# A Minibinder for the McjB C-Terminal Domain

A phenylalanine on one of the target's helices lay at the heart of this site, touched by four side chains of the starting binder. The target was a microcin J25-processing protein McjB C-terminal domain-containing protein from Campylobacterota, and the binder was a helical miniprotein of 86 residues.

Target sequence: MIQKFKKFTKLSSEEKKLFMEAYYTLGKMRAAILTVSFKRLTRSLEHVAKKKELVKLGEEEMKTAKMVGQAILRASAYTPWESACLAQSLTAQKMLQKRGIPGVFYLGAAKDEESKEKMKAHAWSQCGDAIITGAGGHEEFTVLSVFGWK

Starting binder sequence: SMQERREKIVRFLRELIESLPEGDRAFVIGLFLRHIEEEPSEDKELVRMVLELFMEILDELARKGIQPVEVKSLKEMVRRLMREVS

Modelled complex:
């Protein structure tokens, strides 16, 4: 608690605002899952062919996207509910779409490192060249499906 | 054979979905249903087998009372897509 508070006070005003938004959006996504149909929650997403090239972003758009990703990572450490990689990807989609920054998220599969006989799943998001959420170890996963927003 | 390949794909999807926490399974099935709806496979028998798998898993979630509103909505989507394949 004290260590996390000290890290928060070192954030810029913009980073603090993004942290608060990410916190609320993670909670809103969780509440929406419980109260809103899957179709409504994912209405603004569209399936993307795996081979489609991503939209190149300008320098300021990339900077903003990366800040959003960091805000989500920071906020997920403080939520009283589970903030799994899928929830983080949906939160990234909502925050970035609001800012007009296009991107995608991926669903992937790999063999579990602890048990080579079991499968595991992962979700991660990308804007331009940058992985925004779910970066840790995403390279080991085979992409099964891609969803995008504009 | 083609049927053996289909069965391997269905087994792969079952194992993948069952590797998820029970609370995530419905949402991931929903994303796969969106994939099927928006970019359907030409292999209609495979699609039918995958939809049957998803219904089995959704029925299990419903029996356990997990995410009943979402599960009900997704079961309706599976039924609709099943009719489109038939």
């Amino acid at each position: 608690m004290i260590q996390k508070f000290k890290k928060f006070t070192k954030l810029s005003s913009e980073e603090k605002k993004l942290f608060m938004e990410a916190y609320y959006t993670l909670g809103k996504m969780r509440a929406a899952i419980l109260t809103v149909s899957f179709k409504r929650l994912t209405r603004s997403l569209e399936h993307v062919a795996k081979k489609k090239e991503l939209v190149k972003l300008g320098e300021e758009e990339m900077k903003t996207a990366k800040m959003v990703g960091q805000a989500i990572l920071r906020a997920s450490a403080y939520t009283p509910w589970e903030s799994a990689c899928l929830a983080q990807s949906l939160t990234a989609q909502k925050m970035l779409q609001k800012r007009g920054i296009p991107g995608v998220f991926y669903l992937g599969a790999a063999k579990d490192e602890e048990s080579k006989e079991k499968m595991k799943a992962h979700a991660w998001s990308q804007c331009g060249d940058a992985i925004i959420t779910g970066a840790g170890g995403h390279e080991e996963f085979t992409v099964l499906s891609v969803f995008g927003w504009k | 054979s083609m049927q053996e390949r289909r069965e391997k794909i269905v087994r792969f999807l079952r194992e993948l979905i069952e590797s998820l926490p029970e609370g995530d399974r419905a949402f991931v099935i929903g994303l796969f249903l969106r994939h099927i709806e928006e970019e359907p496979s030409e292999d209609k028998e495979l699609v039918r087998m995958v939809l049957e798998l998803f219904m089995e898993i959704l029925d299990e979630l419903a029996r356990k009372g997990i995410q009943p509103v979402e599960v009900k909505s997704l079961k309706e989507m599976v039924r609709r897509l099943m009719r489109e394949v038939s």

That phenylalanine, target F38, met F27, L31 and R34 from the binder's helix 2 and L74 from its helix 4. Binder helix 1 lay against the target strands bearing A109, M119 and A121.

Every structure and binding effect described here was predicted by computer, not measured. Each candidate was made from, and compared with, the best design so far, called the parent sequence.

## Candidate 1: R34W

The affinity of the R34W candidate was estimated to be close to that of the parent sequence. In helix 2, the arginine had rested against target F38 and F147 and hydrogen-bonded to T42 and L45. Tryptophan gave up those bonds but touched all four residues, along with target E46 and H47. Binder E38 also lost its bond to the backbone of target H47. Broader packing may have offset the lost hydrogen bonds, and the mutation was not adopted.

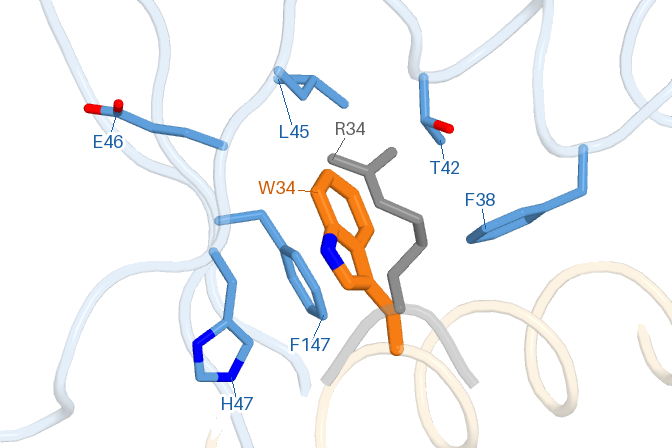
R34W, with the old side chain in gray, the new one in orange, and target F38, T42, L45, E46, H47 and F147 in blue. Dashes in these pictures mark polar contacts in a single prediction; only those that persist from model to model count as bonds in the text.

## Candidate 2: M77H

M77H against the parent sequence was a tie in predicted binding. Neither methionine nor histidine made a lasting target contact from this helix 4 position, which probably explains the indifference. Methionine stayed.

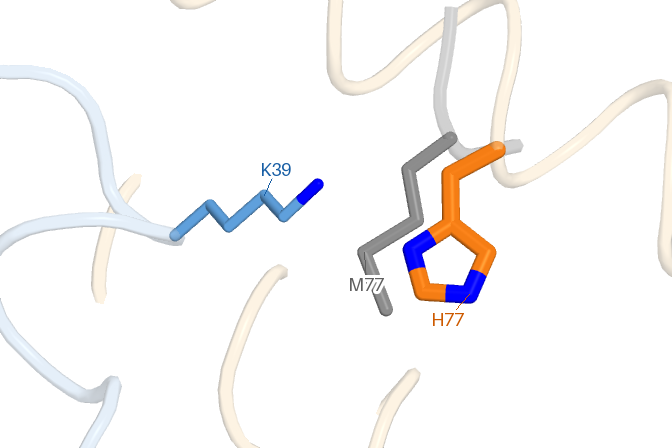
M77H, shown with target K39.

## Candidate 3: E70Q

E70Q was predicted to give a better binder. The glutamate in helix 4 had only grazed target I33 and V36, whereas glutamine hydrogen-bonded to the V36 backbone and leaned on S37. An amide can donate a hydrogen bond to a backbone carbonyl, which a charged carboxylate cannot, and this may account for the gain. Contact with target L107 also passed from binder L31 to F32. E70Q entered the parent sequence.

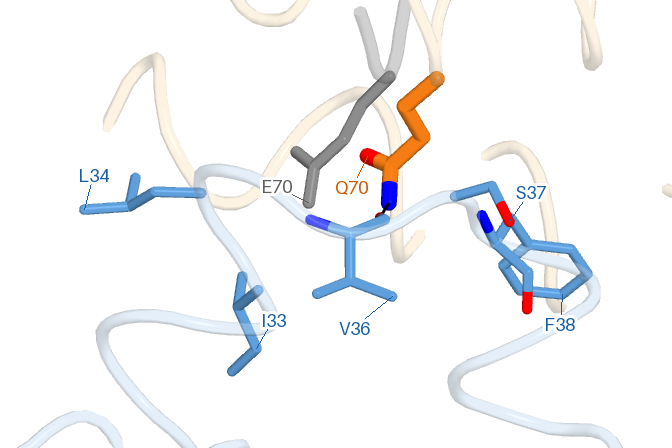
E70Q beside target I33, L34, V36, S37 and F38.

## Candidate 4: G30N

The computed verdict on G30N was a large loss. The glycine in helix 2 had lain just within reach of target F38, and with asparagine no reliable complex could be modelled. Possibly the helix ran too close to the target here to admit that side chain. Glycine was retained.

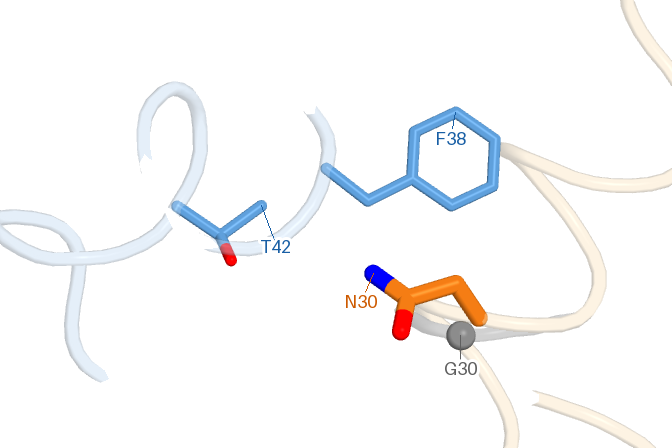
G30N, shown with target F38 and T42.

## Candidate 5: G23F

The estimated affinity of G23F was about that of the parent sequence. Glycine in helix 2 had scarcely reached target I33 and L34, while phenylalanine lay against both and against R30. Binder L20 gained contact with target A121, but binder Q67 lost contact with target L34. The added ring brought no evident advantage and was not kept.

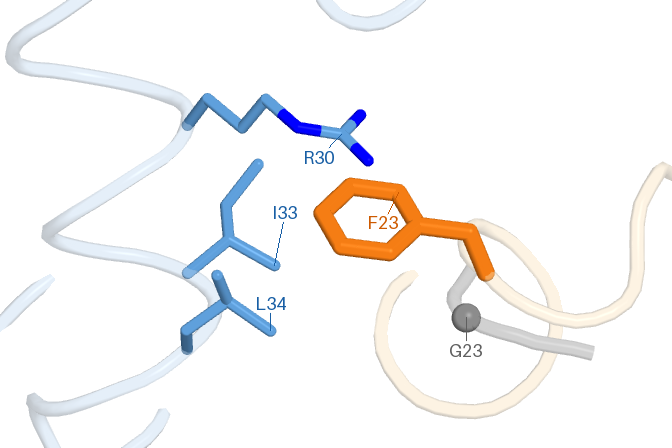
G23F beside target R30, I33 and L34.

## Candidate 6: L74I

Between L74I and the parent sequence, predicted binding was even. Both isomers touched target F38 from helix 4, suggesting that either hydrophobic shape served. Several contacts shifted elsewhere, including a new one between binder M77 and target F38, without changing the ranking. Leucine stayed.

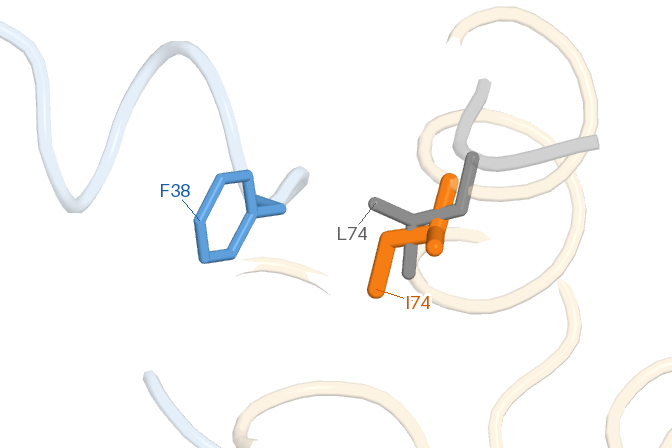
L74I next to target F38.

## Candidate 7: L20M

L20M was probably a neutral change, by the prediction. In the loop after helix 1, methionine settled against target A121, which leucine had only brushed. An alanine offers little surface to bury, perhaps too little to repay ordering a flexible methionine. The parent sequence was unchanged.

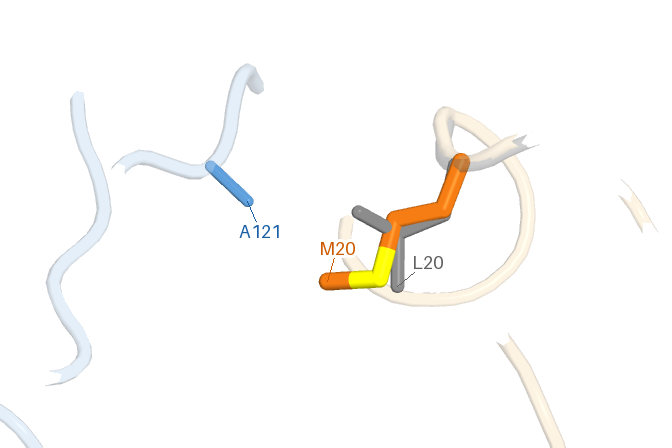
L20M next to target A121.

## Candidate 8: L16Y and F27R

For L16Y with F27R, the predicted verdict was a heavy loss. L16 in helix 1 had touched target A109 and A121, and F27 in helix 2 had nestled among target F38, L41, T42, L86 and L90. The double mutant could not be placed on the target with confidence. Tyrosine may have crowded the alanines, or arginine may have brought a charge into a largely nonpolar pocket, but neither was tested alone. Both were discarded.

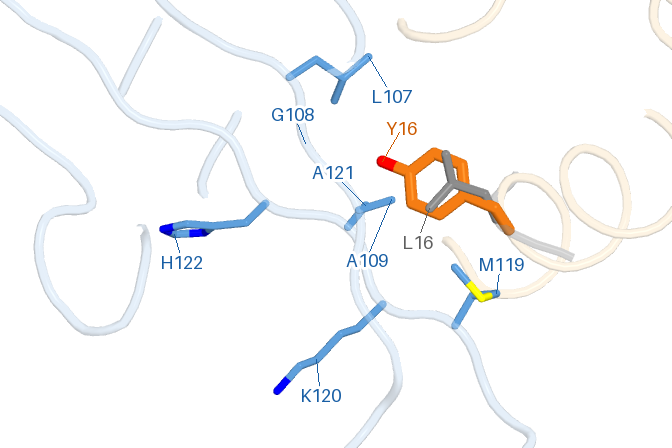
L16Y, with the candidate laid onto the parent's pose, near target residues including L107, A109, M119 and A121.

## Candidate 9: Q70W

The affinity of Q70W was estimated to be far below that of the parent sequence. Tryptophan preserved glutamine's contacts with target V36 and S37, added a bond to the I33 backbone, and pressed against I33, F38 and L41. However, binder F27 lost target L41 and T42, and binder H35 no longer packed against target S145. The bulky ring may have won its own contacts by unseating helix 2. Glutamine remained.

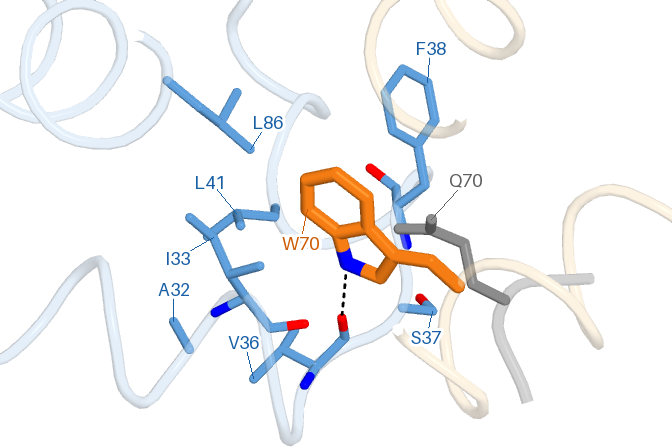
Q70W among target residues including I33, V36, S37, F38 and L41.

## Candidate 10: E15Q

E15Q versus the parent sequence ended level in modelled binding. Glutamate and glutamine alike only skimmed target E117 and M119 from helix 1, so the charge seemed to matter little. The mutation was set aside.

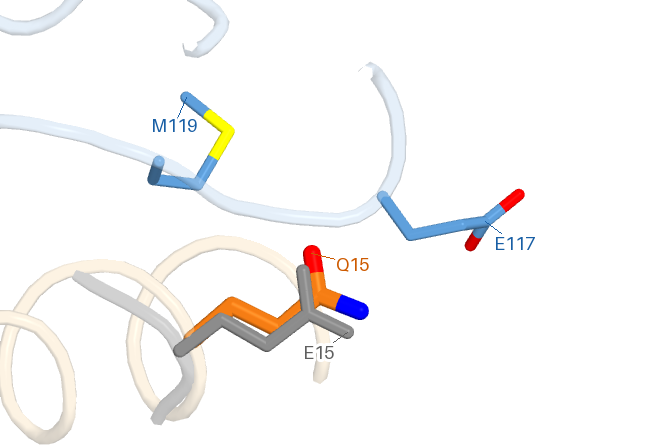
E15Q near target E117 and M119.

## Candidate 11: S73E

The prediction marked S73E as a probable improvement in binding. Serine in helix 4 had made no persistent target contact. Glutamate reached target S37 and F38 and hydrogen-bonded to the backbone of F38 and K39. These two residues lay at the start of a helix, where free backbone NH groups typically welcome a carboxylate, so the glutamate plausibly acted as a helix cap. S73E was carried forward.

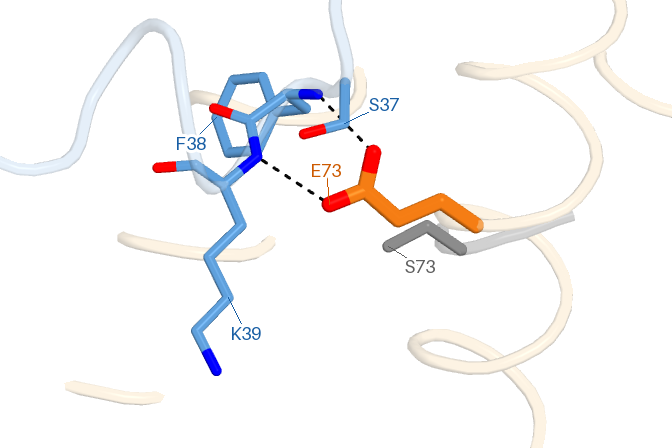
S73E beside target S37, F38 and K39.

## Candidate 12: E73M

E73M was evaluated as a loss in predicted binding. Methionine still touched target S37 but gave up the packing against F38 and both backbone hydrogen bonds. Since methionine is also long, this supported the idea that the position rewarded polar chemistry more than reach. Glutamate was retained.

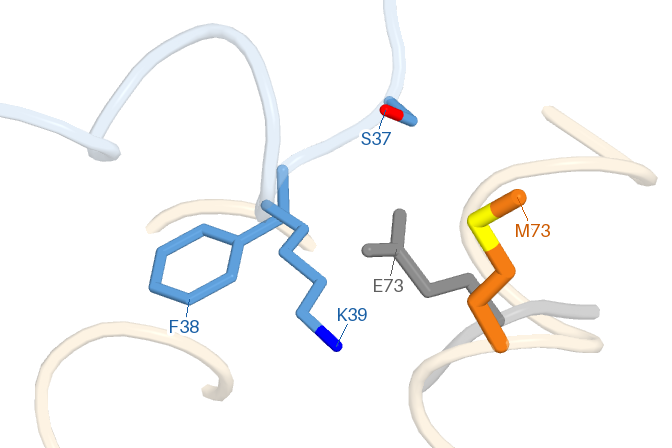
E73M, shown with target S37, F38 and K39.

## Candidate 13: L31V

The L31V candidate had a much lower estimated affinity than the parent sequence. From helix 2, leucine had contacted target F38, F105, L107 and F147, while valine reached only F38 and F147. Among other shifts, binder D24 lost a salt bridge to target R30, and binder F32 parted from target L144. Valine is shorter and less suited to a helix, and it probably underfilled this aromatic pocket. Leucine stayed.

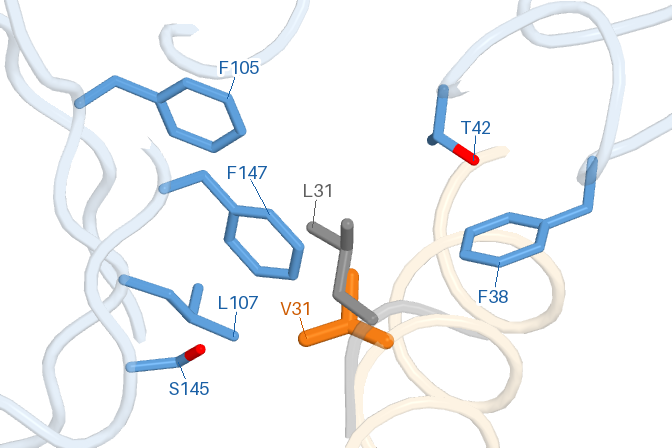
L31V among target residues including F38, F105, L107 and F147.

## Candidate 14: L20I and F32L

Against the parent sequence, the pair L20I and F32L had the advantage in predicted binding. Isoleucine in the loop firmed up a marginal contact with target A121. In helix 2, position 32 exchanged target L144 for L107, which binder L31 ceased to touch, and binder Q70 gained contact with target F38. The hydrophobic surfaces may have fitted together better, though neither mutation could be credited separately. Both were carried forward.

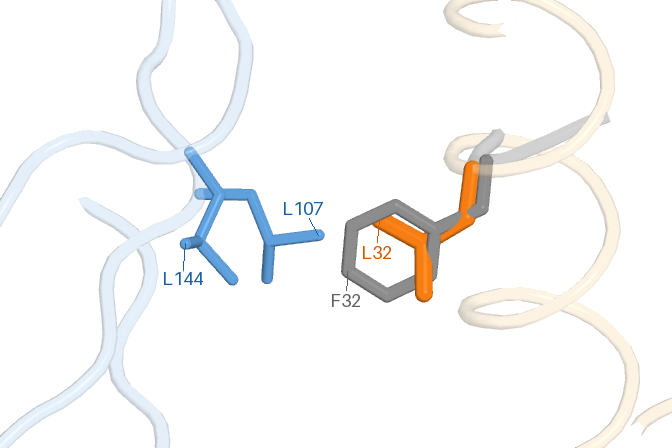
F32L, shown with target L107 and L144.

## Candidate 15: R34W

On this parent sequence, R34W was expected to give a better binder. Tryptophan again spread across target F38, T42, L45, E46, H47 and F147. Binder L16 gained target K120, while binder F12 lost target A109 and L144.

The arginine being replaced still touched target F38 and F147, but it now hydrogen-bonded only to L45, without its original bonds to T42. The same packing may therefore have come at a lower price than in candidate 1, an example of how a mutation's value can depend on its background. R34W joined the parent sequence.

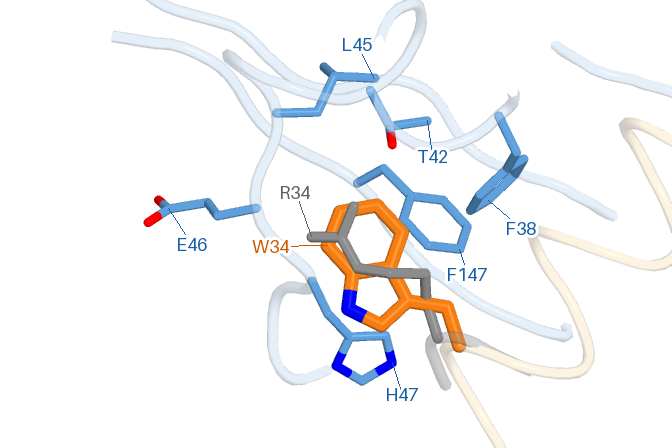
R34W against target F38, T42, L45, E46, H47 and F147.

## Candidate 16: E15Q

The computed verdict on E15Q in this background was neutral. Glutamate had made only glancing contact with target E117, K118 and M119, whereas glutamine bonded to the E117 backbone and rested on M119. The contacts did not explain why this brought no benefit. Glutamate stayed.

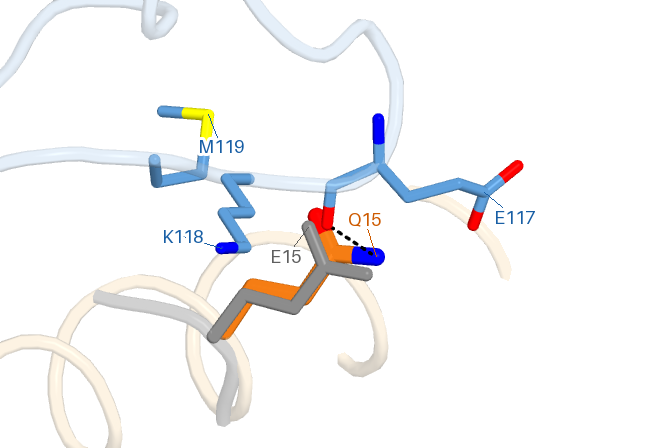
E15Q beside target E117, K118 and M119.

## Candidate 17: F12W and I20D

With F12W and I20D together, affinity was estimated to fall far below that of the parent sequence. F12 in helix 1 had touched target M119, and I20 in the loop had touched target A121, but neither replacement held a stable contact. Binder D24 and V28 also parted from target L86 and L107, respectively. An oversized ring, a charge at a nonpolar contact, or both could have been responsible. Neither mutation was kept.

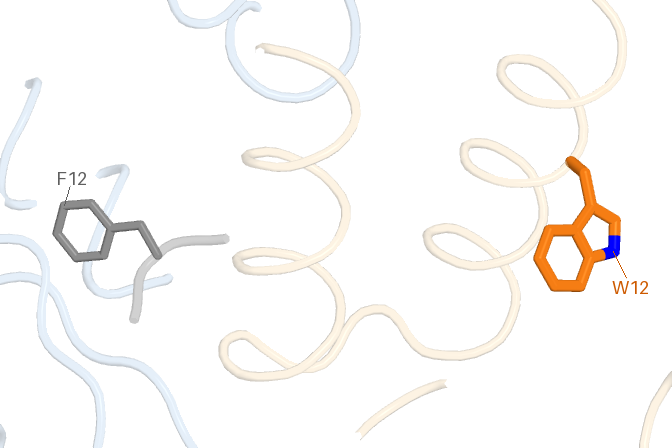
F12W, with the parent binder laid onto the new pose and no target residue near enough to be drawn.

## Candidate 18: E39D

E39D and the parent sequence tied in predicted binding. In the loop after helix 2, the shorter aspartate lost glutamate's contact with target H47, while binder F12 regained target A109. The loop contact appeared dispensable, but the parent sequence stood.

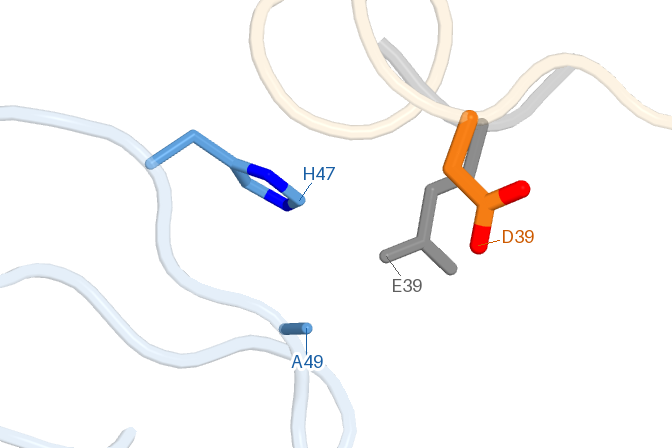
E39D, shown with target H47 and A49.

## Candidate 19: L31P

L31P was predicted to make a much poorer binder. Leucine had sat against target F38, F105 and F147, and with proline no trustworthy bound arrangement emerged. Proline lacks the backbone NH needed for helical hydrogen bonding, so it may have distorted helix 2 as well as vacating the pocket. The mutation was rejected.

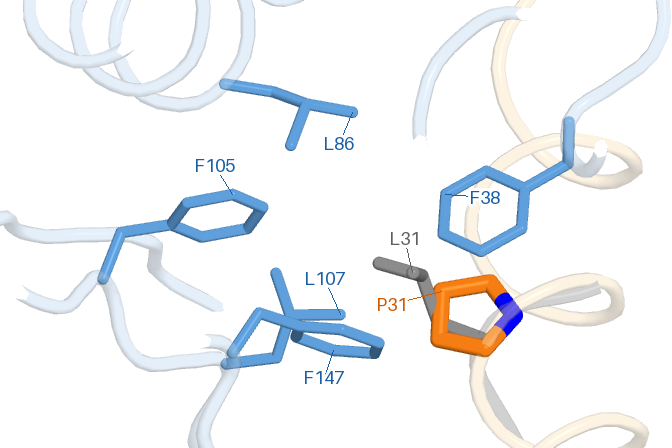
L31P, shown with target F38, L86, F105, L107 and F147.

## The final design

Candidate 15 ranked highest overall. It carried L20I, F32L, R34W, E70Q and S73E, and its predicted binding was far better than that of the starting binder, with a confidently modelled interface.

Final binder sequence: SMQERREKIVRFLRELIESIPEGDRAFVIGLLLWHIEEEPSEDKELVRMVLELFMEILDELARKGIQPVQVKELKEMVRRLMREVS

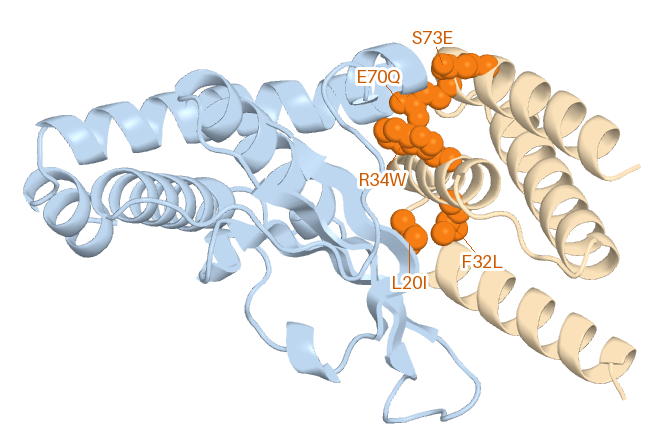
The whole final complex, with the target in pale blue, the binder in pale orange and the side chains that differ from the start as orange spheres.

## What this target wants from a binder

The predictions favored a hydrophobic face on binder helix 2 around target F38. This meant an aromatic F27 toward target L86 and L90, a leucine at binder position 31 to reach target F105 and F147, and a tiny G30 at the close approach. A broad tryptophan at binder position 34 helped once the other mutations were in place. Nearby, binder H35 supplied hydrogen bonds to target H47 and S145, though it was never varied.

On helix 4, the predictions favored polar side chains matched to the target's backbone: an amide at position 70 for target I33 and V36, and a carboxylate at 73 for target F38 and K39. Either leucine or isoleucine served at binder position 74. Along the target's strands, the best design used nonpolar F12, L16, I20 and L32, the last two supported only as a pair.

The predictions disfavored asparagine at binder position 30, valine or proline at 31, tryptophan at 70 and methionine at 73, as well as the pairs L16Y with F27R and F12W with I20D. The mutations tried at binder positions 15, 23, 39 and 77 made little difference. Extra contacts alone did not ensure better predicted binding, and the favored mutations all left F27 and L31 seated around target F38.